# Editing a minibinder against a bacterial peroxiredoxin

The target was a bacterial thioredoxin-dependent peroxiredoxin.

Target sequence: MNRRQFIRRLAAFGALLLAPRPTKALGGPLPSIDQRAPDFSLPGTVRGQQDQDIWSLDQFRGRWIVLYFYPRDFTSGCTIEAHGFQQLNDQFEQSGASIVGISADGVDDHASFCSSEELDFLLLSDMDGRVSKAYGSWMAPYSLRHTFLIDPTGTIRQTWTGVRPTGHAKDVLETLKTLKDNALA

Starting minibinder: QTKKERKKERRKKMKELYKKVRKKRGDDDDDEDEEAFAEYFDEISDDEFDDYAFDDMYEAMQQELQ

A model of the two together, with the target as the first chain:
């Protein structure tokens, strides 16, 4: 195969990737960047705080939110991802951002996971998957691994889909810093 | 064992586990849902990181079935 034929194959492959996809959504419709983030009002837990049962999107008005979905507590990928966010949690807070994890696990499982893995950020329980589906992050009975960076007005400014746990939190933090720097320019 | 054969075997295993999880929960068995599930993992499983992501979801389903 000569170089010209190889390039033509790559061009045809690229054109196929741009073709319309089947209407059956994997995980549900994905909200767009610059779209209002889908609302939530969910039970959850924060280690050491047991006096608030329900958290909603509006409670974070004025702060950035790193909303990350994951399949199940105590799995190796979910644990690595959570540790990555925990290691940078102080830097996220210094940048005016709150980390919020979400899965279909119950609040008791989340409490055990936070205690066992020493996580200090909020975990939300989306047991029926309605919120995960609204974010295009649902494959029943589990949430998919997507992350949404939501600004202080409740607008999505960045999305990551099919996330690799290792190094992800650092990528999100750098994006947050870049977006904040651009807003000040 | 080639990389292609390993990937095909892992996809088959994921599809089988997903079917069992959906059946255990009383959900209708839908071949299109099973195929969509497997295709999602193929999209995120194109490099070294894919083994890690596969293990995470595989582990979730195995814990559910226990």
């Amino acid at each position: 195969m000569n170089r010209r034929q190889f390039i033509r194959r790559l061009a045809a492959f690229g054109a196929l990737l741009l073709a319309p996809r089947p209407t059956k959504a994997l995980g549900g419709p994905l909200p767009s960047i610059d779209q209002r983030a889908p609302d939530f009002s969910l039970p959850g837990t924060v280690r050491g705080q047991q006096d608030q049962d329900i958290w909603s999107l509006d409670q974070f008005r004025g702060r950035w939110i790193v909303l990350y979905f994951y399949p199940r507590d105590f799995t190796s990928g979910c644990t690595i991802e959570a540790h990555g966010f925990q290691q940078l949690n102080d830097q996220f807070e210094q940048s005016g951002a709150s980390i919020v994890g979400i899965s279909a696990d119950g609040v008791d499982d989340h409490a055990s996971f936070c205690s066992s893995e020493e996580l200090d950020f909020l975990l939300l329980s989306d047991m029926d998957g309605r919120v995960s589906k609204a974010y295009g992050s649902w494959m029943a009975p589990y949430s998919l691994r997507h992350t949404f960076l939501i600004d202080p007005t409740g607008t999505i400014r960045q999305t990551w889909t099919g996330v690799r746990p290792t190094g992800h939190a650092k990528d999100v933090l750098e994006t947050l810093k870049t977006l904040k720097d651009n807003a000040l320019a | 064992q080639t990389k292609k054969e390993r990937k095909k075997e892992r996809r088959k295993k994921m599809k089988e586990l997903y079917k069992k999880v959906r059946k255990k929960r009383g959900d209708d068995d839908d071949d299109e849902d099973e195929e969509a599930f497997a295709e999602y993992f193929d999209e995120i499983s194109d490099d070294e990181f894919d083994d890690y992501a596969f293990d995470d979801m595989y582990e979730a389903m195995q814990q559910e079935l226990q």

Every verdict on binding here is a prediction, with structures and outcomes alike computed rather than measured.

## E64D

The first mutant, E64D, was predicted to strengthen binding. In the binder's third helix, Glu64 had formed a salt bridge with the target's Arg72 and a hydrogen bond with its Tyr142. Aspartate kept both and also settled against the tyrosine, suggesting that the shorter acid fitted more snugly. Elsewhere, the binder's Glu39 and Tyr40 gained contacts. This mutant became the incumbent, the design to beat.

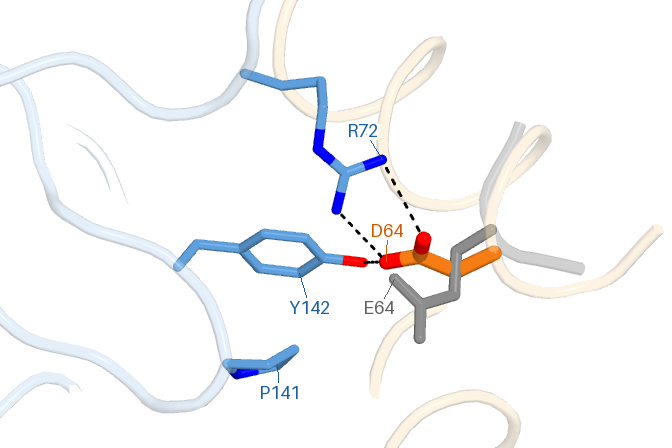
E64D beside the target's Arg72, Pro141 and Tyr142, with the old side chain in gray, the new one in orange and target residues in blue. Throughout, dashed lines are the polar contacts of just the one model drawn; a bond that most other predictions lack is treated as absent in the text.

## Y52E

With Y52E, also in the third helix, predicted binding was about the same. Tyrosine had rested against the target's Ile80 and Pro165. Glutamate kept the proline contact and hydrogen bonded to the target's Thr166, while the binder's Asp56 lost some contacts. Gains and losses may have canceled, and the incumbent stayed.

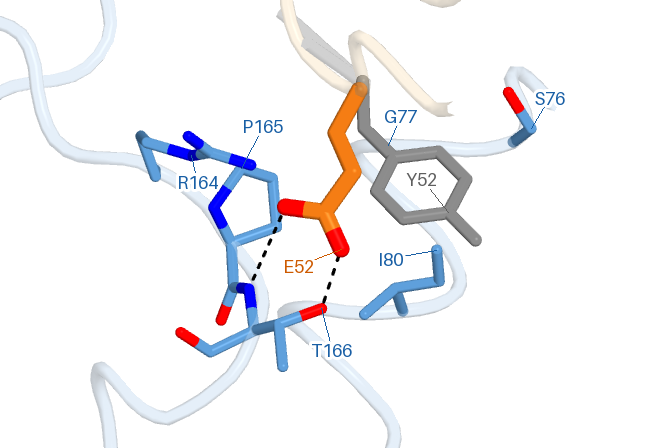
Y52E with nearby target residues, including Ile80, Pro165 and Thr166.

## D47E

Lengthening an acid in a binder loop, D47E, left expected affinity essentially unchanged. Asp47 had made a salt bridge with the target's Arg164, whereas glutamate found no lasting partner. That bridge apparently contributed little. The edit was dropped.

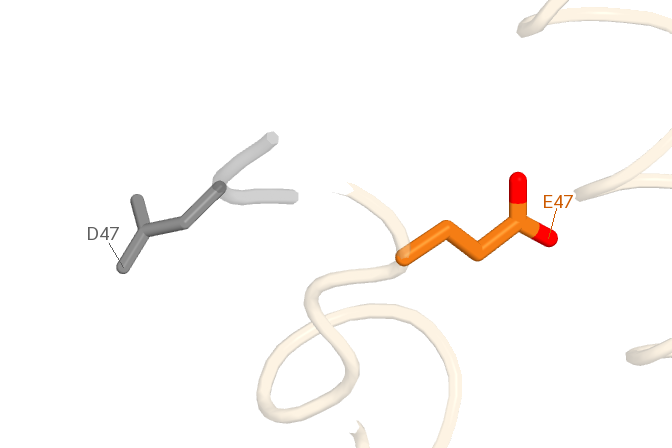
D47E, with the old binder laid onto the new pose and no target residue close enough to draw.

## Y18V, D47L, Y52F and M61K

Together, Y18V, D47L, Y52F and M61K were predicted to weaken binding greatly. In the incumbent, Tyr18 had hydrogen bonded to the backbone of the target's Ala140, while Asp47, Tyr52 and Met61 had met the target's Arg164, Pro165 and Tyr142, respectively. The mutant could not be placed reliably on the target and was discarded. This result alone could not assign blame among the edits.

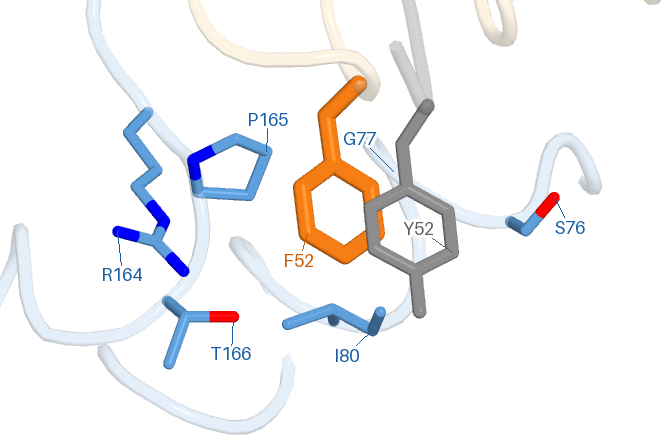
The Y52F edit, with target residues including Ile80, Arg164 and Pro165.

## M61K

On its own, M61K was expected to reduce affinity sharply, and it was rejected. Met61, in the binder's third helix, had lain against the target's Tyr142; with lysine, no trustworthy binding pose emerged. Methionine offers an aromatic ring a flexible, nonpolar surface, and putting a charge there was probably costly. This edit could have been enough to sink the previous mutant.

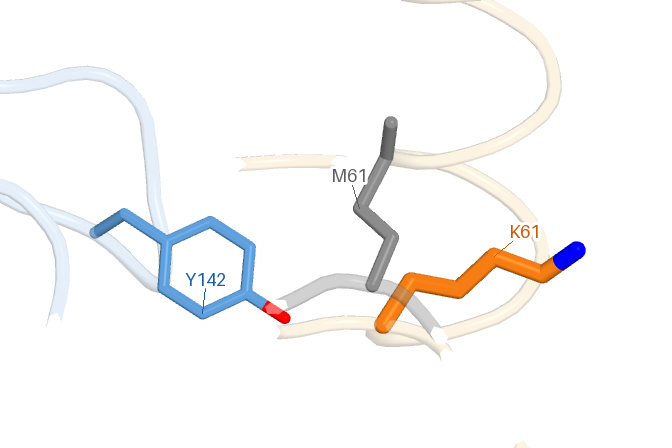
M61K next to the target's Tyr142.

## Y18M, V21M, I44E and D56S

Predicted binding was far weaker for the combination of Y18M, V21M, I44E and D56S. The binder's Tyr18 and Val21 had met the target's Ala140 to Tyr142 loop, and its Ile44 had touched the target's Gly162. Its Asp56 had paired with the target's Arg145 and hydrogen bonded to Thr75 and the backbone of Ser76, Gly77 and Cys78. Serine cannot form a salt bridge, but with several edits and no dependable pose, the cause remained open. The incumbent stood.

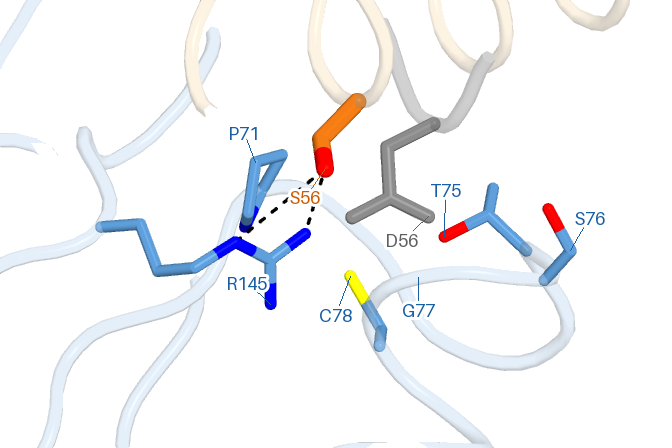
The D56S edit among the target's Pro71, Thr75, Ser76, Gly77, Cys78 and Arg145.

## R25L

R25L, in the first helix, made no real difference to predicted binding. Arginine and leucine both leaned on the target's Pro141, which suggests that this contact needed only the side chain's hydrocarbon portion. The edit was not kept.

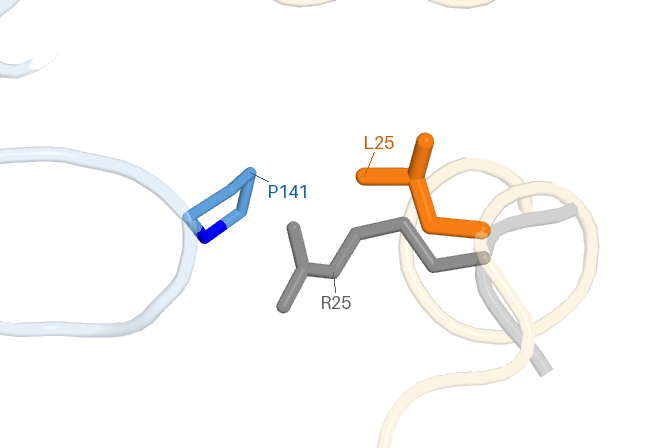
R25L near the target's Pro141, with the old binder laid onto the new pose.

## A60G

A60G was expected to reduce affinity. In the third helix, alanine had nestled against the target's Arg72 and Tyr142, but glycine only grazed them. Losing the methyl group probably left a gap, and glycine also tends to destabilize helices. New contacts from the binder's Gln63 and Asp64 to that arginine did not compensate, and the incumbent remained.

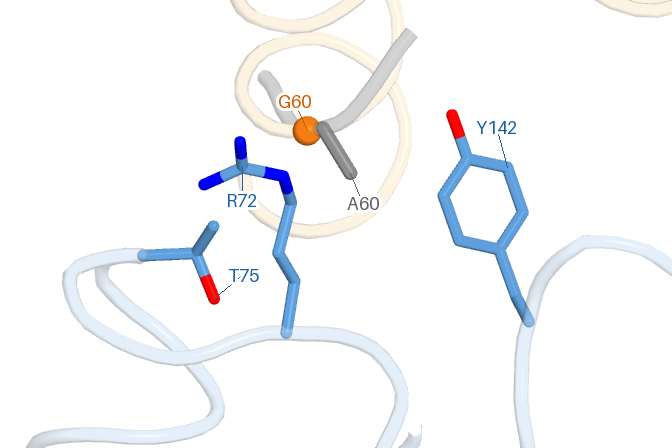
A60G with the target's Arg72, Thr75 and Tyr142.

## V21I, S45N, D50M and D56Y

The mutant carrying V21I, S45N, D50M and D56Y was predicted to weaken binding severely. The binder's Val21 had touched the target's Pro141, while its loop residues Ser45 and Asp50 had only brushed the target's Arg164. Putting a bulky ring into the polar network around the binder's Asp56 was a plausible culprit, though not an isolated one. No credible complex was obtained, and none of the edits was retained.

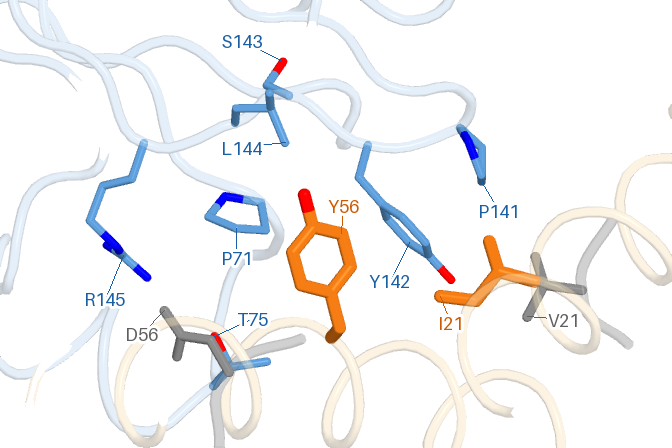
D56Y and V21I laid onto the earlier design's pose, with target residues including Thr75, Pro141 and Arg145.

## D56L

With D56L alone, predicted binding was much weaker. Leucine is roughly aspartate's size, but its side chain can neither pair with the target's Arg145 nor accept hydrogen bonds from the target backbone at Ser76 to Cys78. Like both earlier mutants that removed this third-helix acid, it had no convincing pose and was set aside. The site appeared to need the carboxylate.

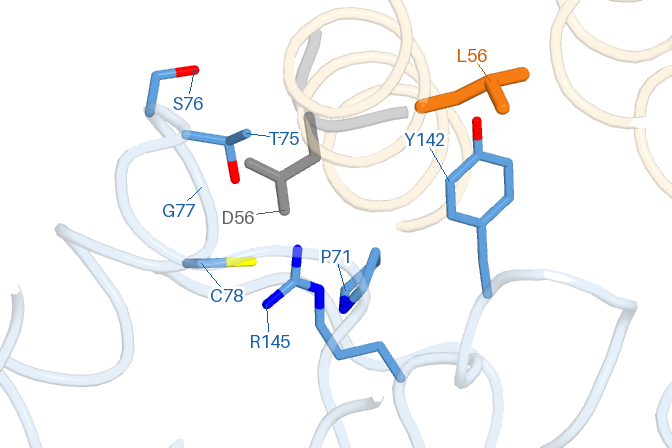
D56L laid onto the earlier design's pose, with target residues including Thr75, Ser76, Gly77, Cys78 and Arg145.

## D55Q

Next door, D55Q left predicted binding about level. Both aspartate and glutamine merely skimmed the target's Ser76, so the importance of the binder's Asp56 probably came from its precise placement more than from overall charge. The incumbent was unchanged.

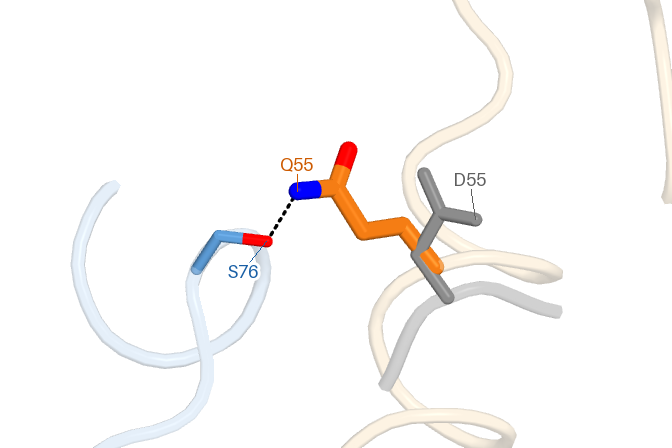
D55Q beside the target's Ser76.

## D31E, E43Q, A60I and Q63K

As a group, D31E, E43Q, A60I and Q63K were expected to enhance affinity. The binder's Ile60 kept alanine's contacts with the target's Arg72 and Tyr142 and reached its Pro71 and Thr75 too. In the binder's second helix, position 31 still had no stable partner, and Gln43 lightly brushed the target's Leu26. The binder's Lys63 gave up glutamine's hydrogen bond to the target's Arg72.

Better filling at position 60 would fit the glycine result, but that edit was not tested alone. All four were carried into the new incumbent.

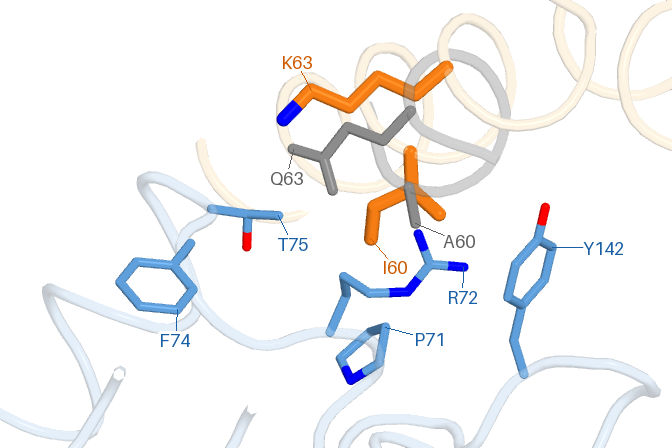
A60I and Q63K with the target's Pro71, Arg72, Phe74, Thr75 and Tyr142.

## A53Y

Predicted binding was stronger with A53Y. This third-helix alanine had scarcely reached the target's Val163 and Pro165. Tyrosine lay against the target's Gly162 and Arg164 and hydrogen bonded to the glycine's backbone, apparently putting spare room to use. The pose also shifted, with the binder's Tyr40 trading contacts at the target's Arg145 and Gly162 for one at Met139, so the benefit may not have been purely local. This mutant took over as the incumbent.

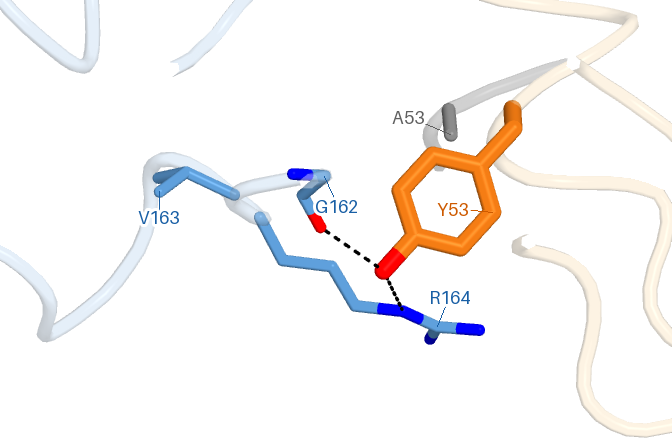
A53Y beside the target's Gly162, Val163 and Arg164, with the old binder laid onto the new pose.

## R11K

R11K, in the first helix, was expected to reduce affinity greatly. Neither arginine nor lysine made sustained contact with the target. The pose moved and other contacts were exchanged, but these changes did not explain so large a loss. The incumbent kept its arginine.

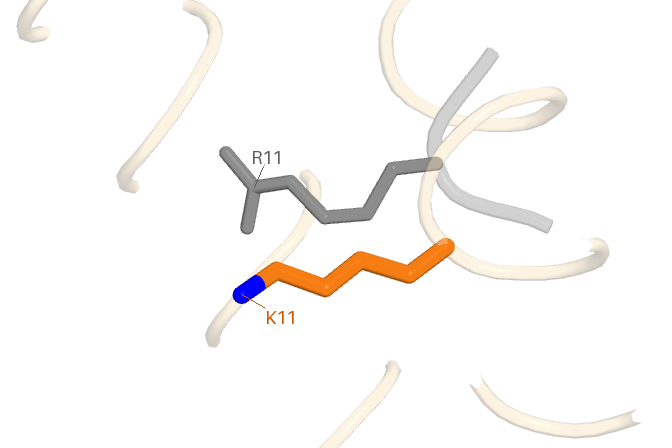
R11K, with no target residue near enough to draw.

## K13E, D33G, F37L and Y52E

Combining K13E, D33G, F37L and Y52E was predicted to weaken binding. Binder positions 13 and 33 had no lasting target contacts before or after. In the second helix, Leu37 kept phenylalanine's contact with the target's Met139 but lost Tyr142. The binder's Glu52 formed a salt bridge with the target's Arg164 but left Pro165, and in the shifted pose the binder's Tyr53 lost its hydrogen bond. Y52E had been neutral in an earlier design, and no single edit could be blamed here. The mutant was rejected.

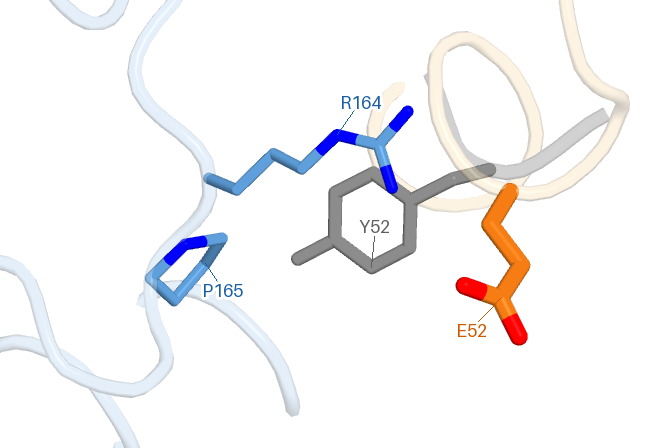
The Y52E edit with the target's Arg164 and Pro165.

## What this target wants from a binder

The best design was the incumbent established by A53Y, which also carried D31E, E43Q, A60I, Q63K and E64D. Its predicted binding was far stronger than the starting design's, and its interface was modeled with confidence.

Final sequence: QTKKERKKERRKKMKELYKKVRKKRGDDDDEEDEEAFAEYFDQISDDEFDDYYFDDMYEIMQKDLQ

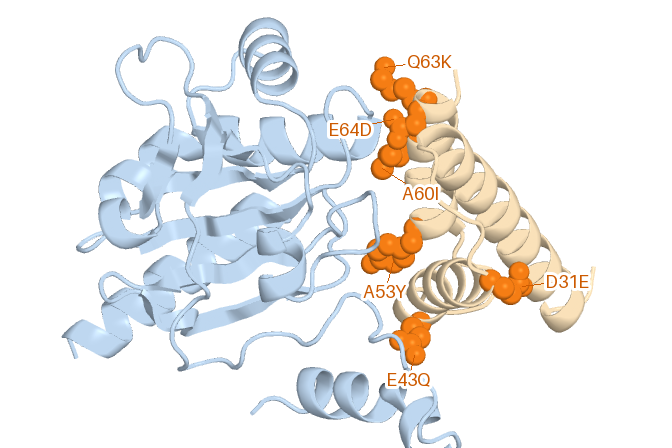
The whole final complex, with the target in pale blue, the binder in pale orange and side chains that differ from the start as orange spheres.

The predictions favored an interface built around the binder's third helix, with two well-placed aspartates: Asp56 facing the target's Arg145, and Asp64 facing its Arg72 and Tyr142. Between them, they favored nonpolar side chains against that tyrosine, namely Met61 and probably a residue as large as isoleucine at position 60. A tyrosine at binder position 53 extended the interface to the target's Gly162 and Arg164. From the other helices, the binder's Tyr18, Val21, Phe37 and Tyr40 covered the target's Met139 to Tyr142 loop, though none was edited alone.

The predictions argued against removing the acid at binder position 56, and against lysine at 61, glycine at 60 and, for unclear reasons, lysine at 11. Single edits at binder positions 25, 47, 52 and 55 were tolerated but brought no predicted gain.